The target is an RNase III domain-containing protein from Didymodactylos carnosus.

Target sequence: MGNSAATIQQSNIQLLTRIESVTGYRFKNLQLLEQAFTHDSMRVGNHNAATYQRLEFLGDSVLHYTITKYLYQQRLMANEGELTIARSNLVDKVKQREIASTHGLADLVAFVPGFDKTRFSGNHKFVEALISAIHQEGRVEQAKKSIYKLWDLTYSTNKTIY

Starting minibinder: SNLTRPERRGNIARAIEIVEGGYRSRMARSGGKSDDRSDSIADQIRIAYFALNEADDLQAAADAARSAVDYLSPEDISPADRREVLRLTSN

In silico complex, binder last:
């Protein structure tokens, strides 16, 4: 007697609720959300498992675009070199791992049973996969809102200078 | 293919060793600094060893070794070694 449908539904409800809490977005496609948190080791014994790898590829671009636009719009006095440095600090893997830790996202990643997840260093990769999944359902505007919330970015319209 | 299971296992183990060599070459060139590609290679190598040694899933081990070699650039692994990984992991 493996996992029951009620047990699977409870785990999915916890994932949906947790992700909505930290991103402001409630997924409609649970399989897409699950994919964003499925490590490649899940293909051991199940060669057809959809994993976060392809989502990560797209999510990298969505994150970089969103942060680039944020900095361009918010740092009006910064030159290109200053913007490049600021972007690097906000999108590098150290920052993304901090985001994952701050929001407790690492605990959501599924690994095949028996795999040593303590050696896994790719917490930043599923952050990008999550961003990608949000983008696919909610498009660029929802991805922006969710990135702003995850990164705790202050968004302001520029004040009128008198 | 006419390979026995132990022969196929041995071929896959050798392929993983070649991929590890490419990973070490990459890490030596970077002075030990890891990037996303290096992290992906290391992750696939760990999956390949788990599949081979713990799960006895030869196809998953071969697939992970092939995924790892796809992350390696020509500077990391010679074309001959790449061809050998692909040969060793074929059915």
């Amino acid at each position: 007697m493996g996992n029951s449908a009620a047990t699977i539904q409870q785990s999915n409800i916890q994932l949906l609720t947790r992700i909505e809490s930290v991103t402001g977005y409630r997924f409609k496609n649970l399989q897409l959300l699950e994919q964003a948190f499925t490590h490649d080791s899940m293909r051991v014994g199940n060669h057809n498992a959809a994993t976060y790898q392809r989502l990560e590829f797209l999510g990298d671009s969505v994150l970089h675009y969103t942060i680039t636009k944020y900095l361009y719009q918010q740092r009006l006095m910064a030159n290109e070199g200053e913007l490049t440095i600021a972007r690097s600090n906000l999108v590098d893997k150290v920052k993304q791992r901090e985001i994952a830790s701050t929001h407790g996202l690492a605990d959501l990643v599924a690994f095949v049973p028996g795999f040593d997840k303590t050696r896994f260093s790719g917490n930043h990769k599923f952050v990008e996969a999550l961003i990608s999944a949000i983008h696919q359902e909610g498009r660029v505007e929802q991805a922006k809102k969710s990135i702003y919330k995850l990164w705790d970015l202050t968004y302001s319209t520029n004040k009128t200078i008198y | 293919s006419n390979l026995t299971r132990p022969e196929r296992r041995g071929n896959i183990a050798r392929a993983i060793e070649i991929v590890e060599g490419g990973y070490r070459s990459r890490m030596a060139r970077s002075g030990g600094k890891s990037d996303d590609r290096s992290d992906s290679i290391a992750d696939q190598i760990r999956i390949a060893y788990f599949a081979l040694n713990e799960a006895d899933d030869l196809q998953a081990a071969a697939d992970a070794a092939r995924s790892a070699v796809d992350y390696l650039s020509p500077e990391d692994i010679s074309p001959a070694d790449r061809r050998e990984v692909l040969r060793l992991t074929s059915n």

All structures and binding effects described here came from computation, not measurement.

## Mutant 1: Asp35Glu

The binder's Asp35, in a loop, only grazed the target's Lys93. One would expect the Asp35Glu variant to bind much more weakly than the starting design, which stayed the incumbent. No reliable pose emerged, and so faint an original contact does not explain why.

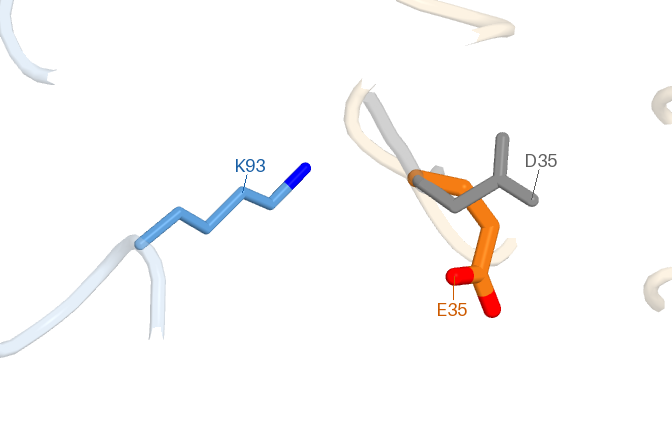
Asp35Glu overlaid on the earlier pose near Lys93, with the old side chain gray, the new one orange and target residues blue. In every panel, a dashed line is a polar contact in that particular model; the text goes by what most predictions agree on, which may be fewer bonds.

## Mutant 2: Ala55Glu/Tyr71Leu

The binder's Ala55, on helix 2, brushed target Val44, while Tyr71, on helix 3, hydrogen-bonded to target Gln53. Together the edits were expected to weaken binding greatly. The complex could not be placed with confidence. A charge beside greasy valine or the missing hydroxyl could have been responsible.

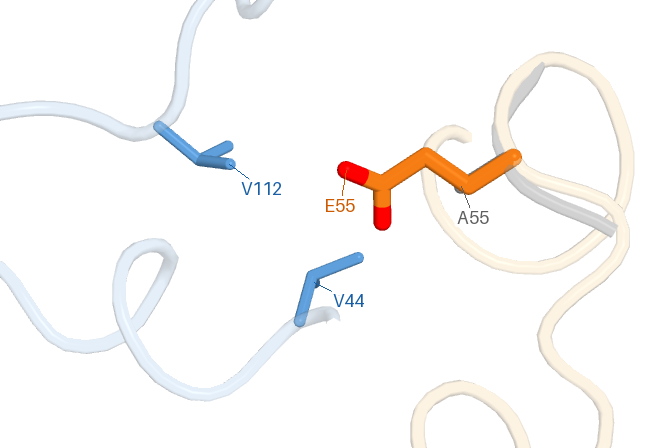
Ala55Glu overlaid on the earlier pose, near target Val44 and Val112.

## Mutant 3: Arg46Ala

Arg46, on binder helix 2, lay against target Phe115 and Arg119 and hydrogen-bonded to the latter's backbone. All told, Arg46Ala was predicted to bind more strongly, and it became the incumbent. Alanine kept only the Phe115 contact. Removing a flexible, positive side chain from beside another arginine may have outweighed the lost bond.

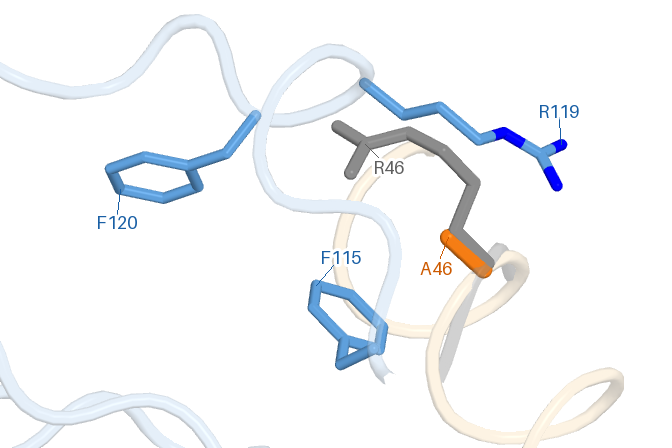
Arg46Ala with target Phe115, Arg119 and Phe120.

## Mutant 4: Ser40Asp

The binder's Ser40, on helix 2, hydrogen-bonded to target Lys125. Ser40Asp was flagged as probably neutral for predicted affinity and was not kept. Aspartate formed a salt bridge with that lysine, while binder Gln59 came away from target His47. The charge pair perhaps only repaid the cost of shedding water.

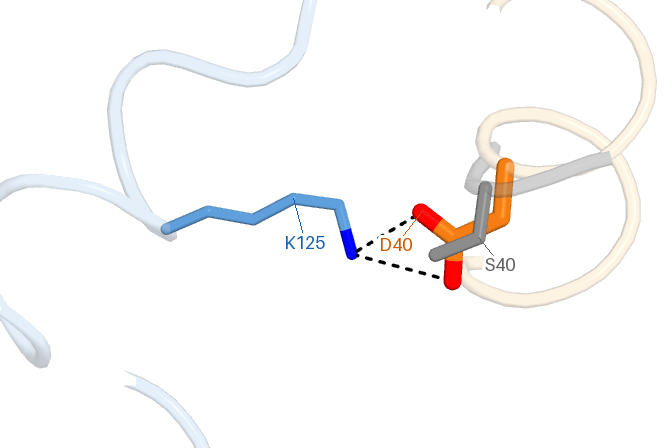
Ser40Asp with target Lys125.

## Mutant 5: Phe50Tyr/Ser73Asp

Phe50, on binder helix 2, nestled among target Val44, Val112, Gly114 and Phe115; the binder's loop residue Ser73 had no lasting contact. One would expect this variant to bind more weakly than the incumbent. Tyrosine kept the packing and hydrogen-bonded to the backbone of target Pro113, while Asp73 stayed unengaged. This pair alone could not show which edit mattered.

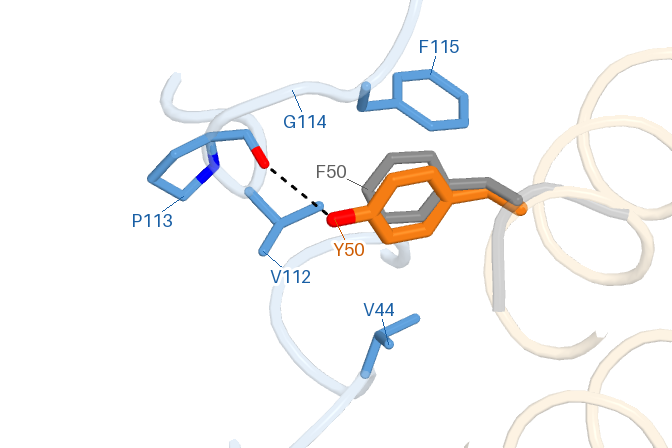
Phe50Tyr with target Val44, Val112, Pro113, Gly114 and Phe115.

## Mutant 6: Phe50Tyr

Here the binder's Phe50, in its hydrophobic patch, was changed alone. The edit was expected to weaken binding. Tyrosine again reached the target's Pro113 backbone, and binder Gln59 lost its contact with target His47. The hydroxyl was thus enough to do harm, probably because it was costly to accommodate in nonpolar surroundings.

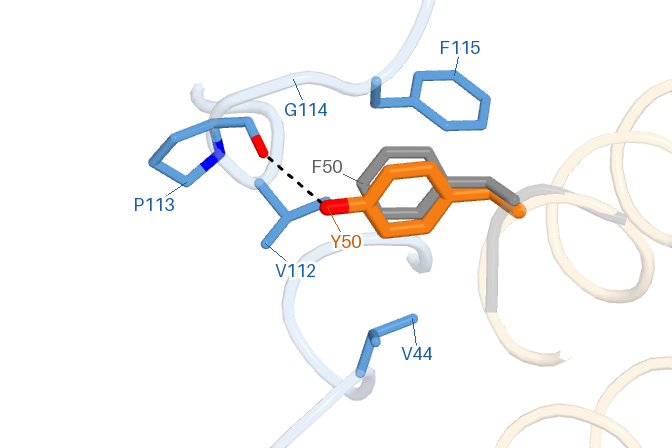
Phe50Tyr amid target Val44 and Val112 through Phe115.

## Mutant 7: Ser40Asp/Phe50Tyr

This mutant combined edits at binder Ser40, the partner of target Lys125, and Phe50, in the patch around target Val44. Overall, it was predicted to bind more weakly than the incumbent. The Lys125 salt bridge and Pro113 hydrogen bond both appeared, but the bridge evidently did not offset the tyrosine.

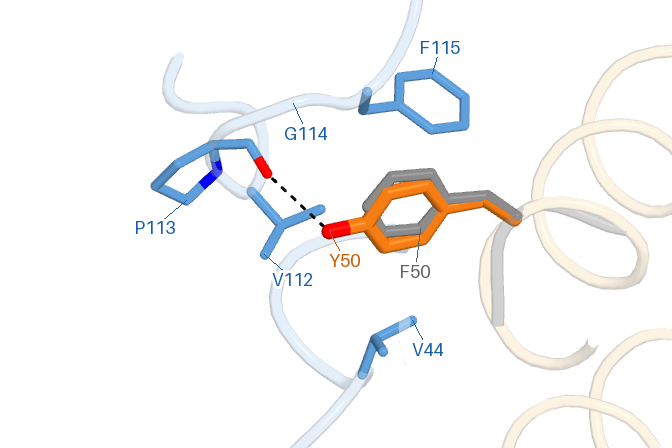
Phe50Tyr beside target Val44, Pro113 and Phe115.

## Mutant 8: Asn91Gln

Asn91, at the binder's C-terminus, had no stable contact with the target. Asn91Gln was flagged as unlikely to change predicted affinity, and the incumbent stood. Glutamine found no partner either, as might be expected away from the interface.

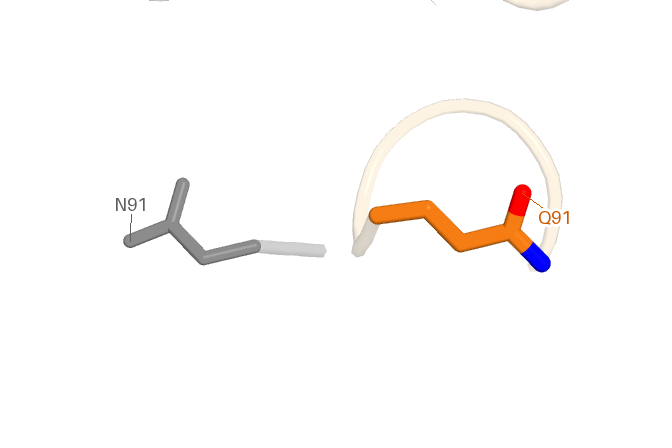
Asn91Gln, with no target residue close enough to draw.

## Mutant 9: Asp43Glu

Asp43, on binder helix 2, hydrogen-bonded to target His39 and rested against it and Phe120. One would expect Asp43Glu to bind less tightly than the incumbent. Glutamate kept those contacts and added a hydrogen bond to target Tyr52 and a salt bridge to Lys125, and binder Ala46 reached target Phe120. However, binder Asp39 lost its bond to target Ser121. The longer side chain may have disturbed a closely fitted polar network.

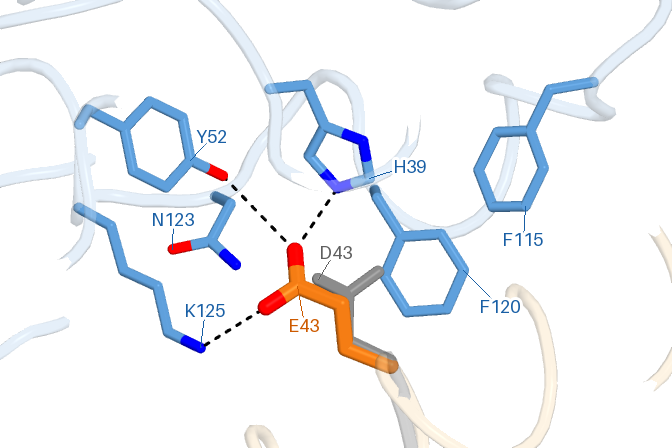
Asp43Glu with target His39, Tyr52, Phe120 and Lys125.

## Mutant 10: Asp63Ala

Asp63, on binder helix 3, only skimmed target His47. Asp63Ala was expected to leave binding about as it was, and was not adopted. Alanine made no persistent contact, suggesting that the carboxylate had contributed little.

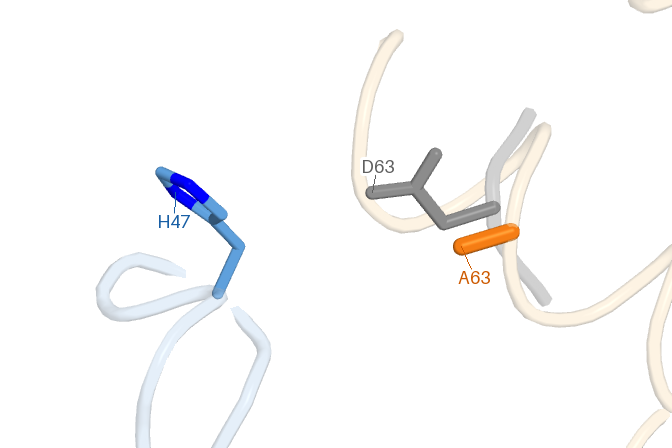
Asp63Ala near target His47.

## Mutant 11: Asp57Thr/Gln59Ser

The binder's loop residue Asp57 hydrogen-bonded to target His47 and the Gly45 backbone, while Gln59, on helix 3, leaned on His47. In sum, the variant was predicted to bind far more weakly than the incumbent. Thr57 merely grazed target Val44 and Gly45, and Ser59 lost contact. Binder Asp63 picked up a bond to His47, apparently too little to restore the hold on this target loop.

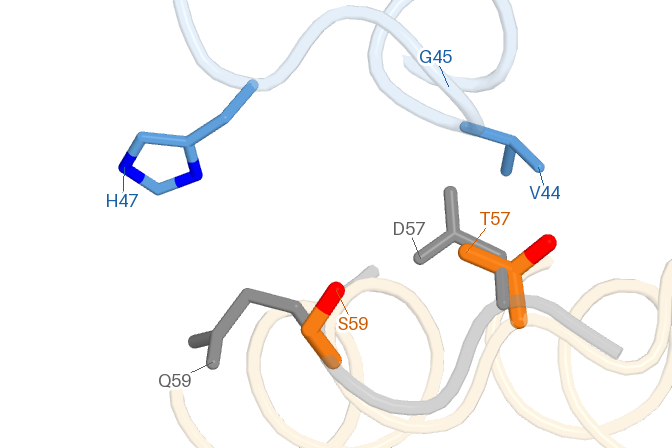
Asp57Thr/Gln59Ser with target Val44, Gly45 and His47.

## Mutant 12: Arg87Ser/Asn91Gln

Neither Arg87, on binder helix 4, nor the terminal Asn91 engaged the target consistently. The pair was flagged as making little difference to predicted affinity and was set aside. The replacements also stayed clear of the target, which probably explains the indifference.

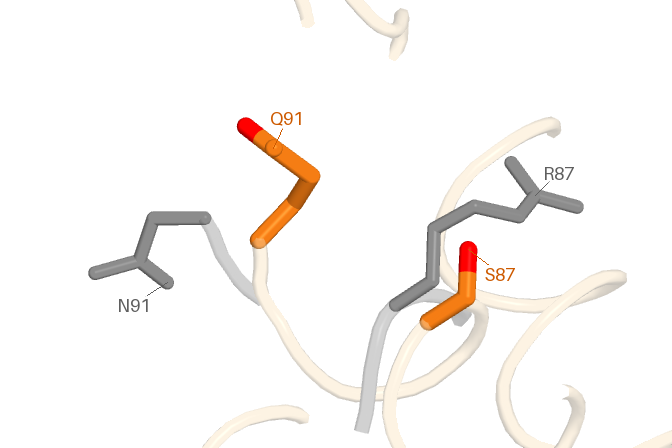
Arg87Ser/Asn91Gln, with no target residue near enough to show.

## Mutant 13: Glu54Ser/Ala55Ser

On binder helix 2, Glu54 had no regular partner and Ala55 lightly touched target Val44. One would expect this variant to bind more tightly than the incumbent, which it replaced, carrying Arg46Ala along. The serines made no new contacts, but binder Gln59 gained a hydrogen bond to target His47. The helix end may have settled differently, though neither edit can be credited alone.

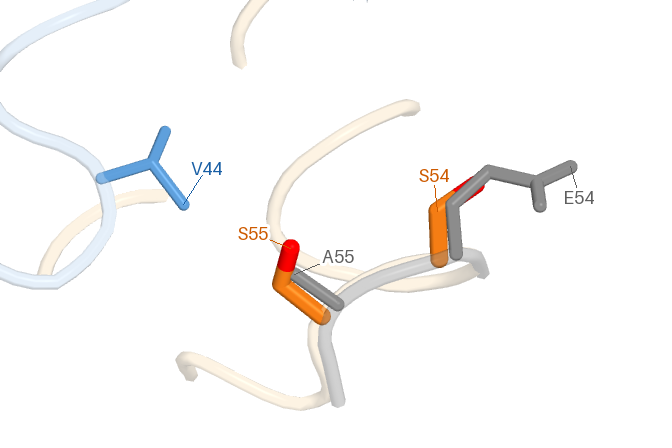
Glu54Ser/Ala55Ser near target Val44.

## Mutant 14: Asp39Gln

Asp39, on binder helix 2, formed salt bridges with target Lys93 and Arg97 and a hydrogen bond with Ser121. Asp39Gln was expected to weaken binding sharply. Glutamine made only glancing contact with these residues and target His124, and binder Asp57 and Gln59 lost their bonds to target His47. A neutral amide presumably could not replace the charge at this basic site.

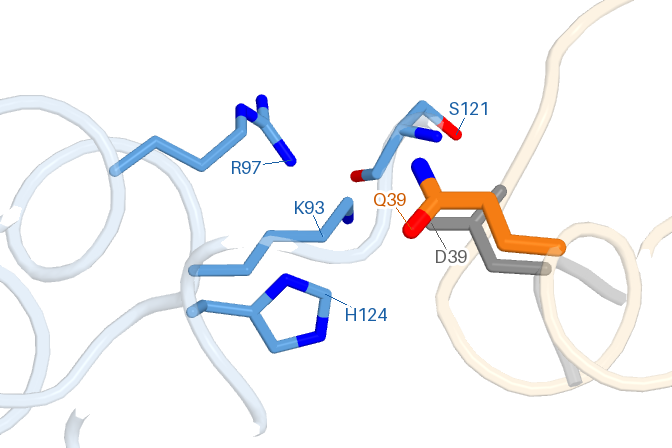
Asp39Gln with target Lys93, Arg97, Ser121 and His124.

## Mutant 15: Ser34Thr/Phe50Ala

The binder's loop residue Ser34 hydrogen-bonded to target Lys93, and Phe50 covered the hydrophobic patch. On balance, the variant was predicted to bind more weakly than the incumbent. Thr34 lost its partner, and Ala50 reached only target Gly114 and Phe115. Binder Glu20 and Ala46 gained contacts with target Arg119, but Gln44 and Asp57 let go of target Asp40 and His47, respectively. Uncovering the target's valines plausibly hurt, although Ser34Thr may have contributed.

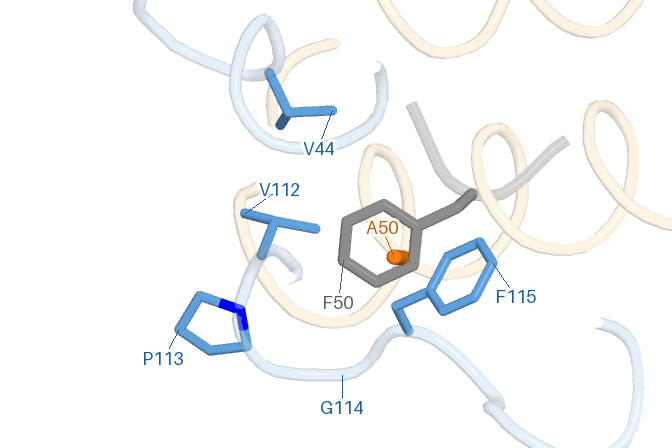
Phe50Ala with target Val44, Val112, Gly114 and Phe115.

## Mutant 16: Phe50Leu/Tyr71Ser

Binder Phe50 lay in its usual patch, while Tyr71 by now only brushed target Gln53. The pair was flagged for a large predicted loss of affinity. No dependable pose was found. Leucine may have fitted worse than a flat ring, or Tyr71 may have supported the binder's own fold; the edits were not separated.

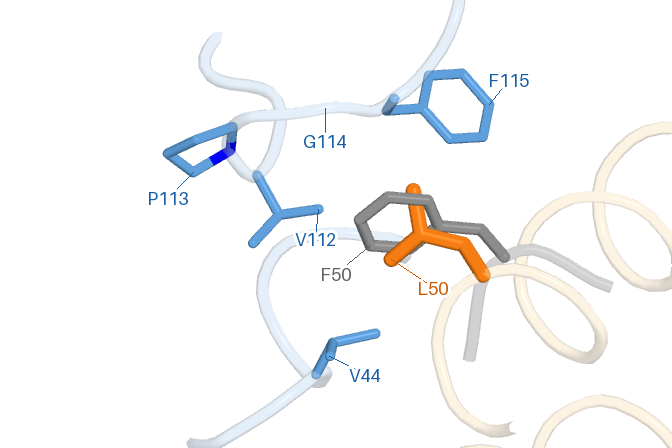
Phe50Leu by target Val44, Val112 and Phe115.

## Mutant 17: Asp39His/Gln44Glu

Binder Asp39 paired with target Lys93, Arg97 and Ser121, while Gln44, also on helix 2, hydrogen-bonded to target Asp40. One would expect this variant to bind far less tightly than the incumbent. The new histidine held only Ser121, and binder Glu44 and Asp43 both sat near the like charge of target Asp40. Contacts with target Phe120 and His47 also lapsed. Lost attraction and new repulsion probably compounded each other.

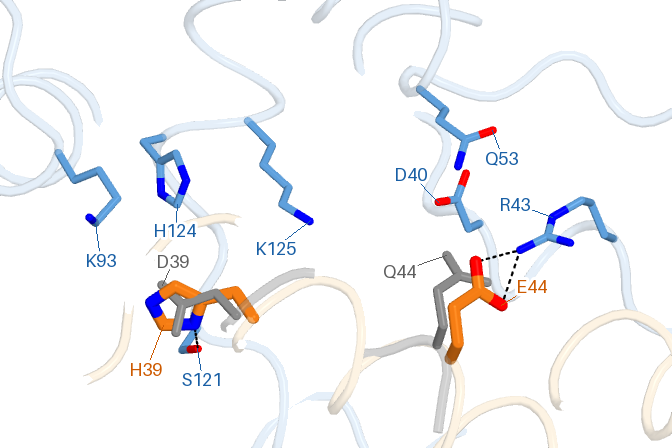
Asp39His/Gln44Glu with target Asp40, Lys93 and Ser121.

## Mutant 18: Asp39Trp

This edit changed only binder Asp39, the partner of target Lys93, Arg97 and Ser121. It was expected to weaken binding. Tryptophan rested on target Gly122 instead, and the backbone of binder Ser34 bonded to Lys93, but the hydrogen bonds to target His47 disappeared. As with glutamine and histidine, the missing negative charge was the likely problem.

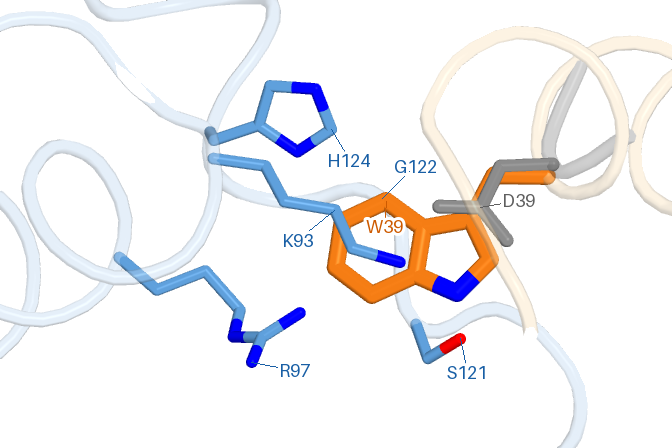
Asp39Trp with target Lys93, Arg97, Ser121 and Gly122.

## What the target wants

The best design was mutant 13, carrying Arg46Ala/Glu54Ser/Ala55Ser. It had a confidently modelled interface and was predicted to bind far better than the starting design.

Final sequence: SNLTRPERRGNIARAIEIVEGGYRSRMARSGGKSDDRSDSIADQIAIAYFALNSSDDLQAAADAARSAVDYLSPEDISPADRREVLRLTSN

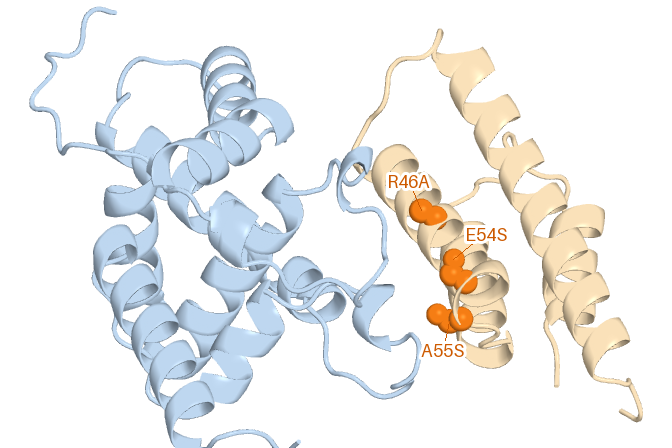
The final complex, with the target pale blue, the binder pale orange and the changed side chains as orange spheres.

The predictions favored an interface carried mainly by binder helix 2, with a negative charge at 39 facing target Lys93 and Arg97, a short aspartate at 43 against target His39, and phenylalanine at 50 on the patch around target Val44 and Phe115. They preferred alanine to arginine at binder position 46, and serines at 54 and 55 as a pair, while serine or aspartate served equally at 40.

In the favored model, binder Asp57 and Gln59 held the target's Gly45–His47 loop, and neutral Gln44 met target Asp40. Binder Ile47 lay across target His39, Asp40, Ser41 and Phe115, and Asp36 bonded to target His124, though neither was varied.

The predictions argued against removing the charge at binder position 39, lengthening Asp35 or Asp43, or adding a hydroxyl to Phe50. Less certainly, because the edits came in pairs, they disfavored an acid at 44, smaller residues at 50, and replacing Asp57, Gln59 or Tyr71. Edits at 63, 87 and 91 made little difference, and extra hydrogen bonds or salt bridges did not by themselves improve predicted binding.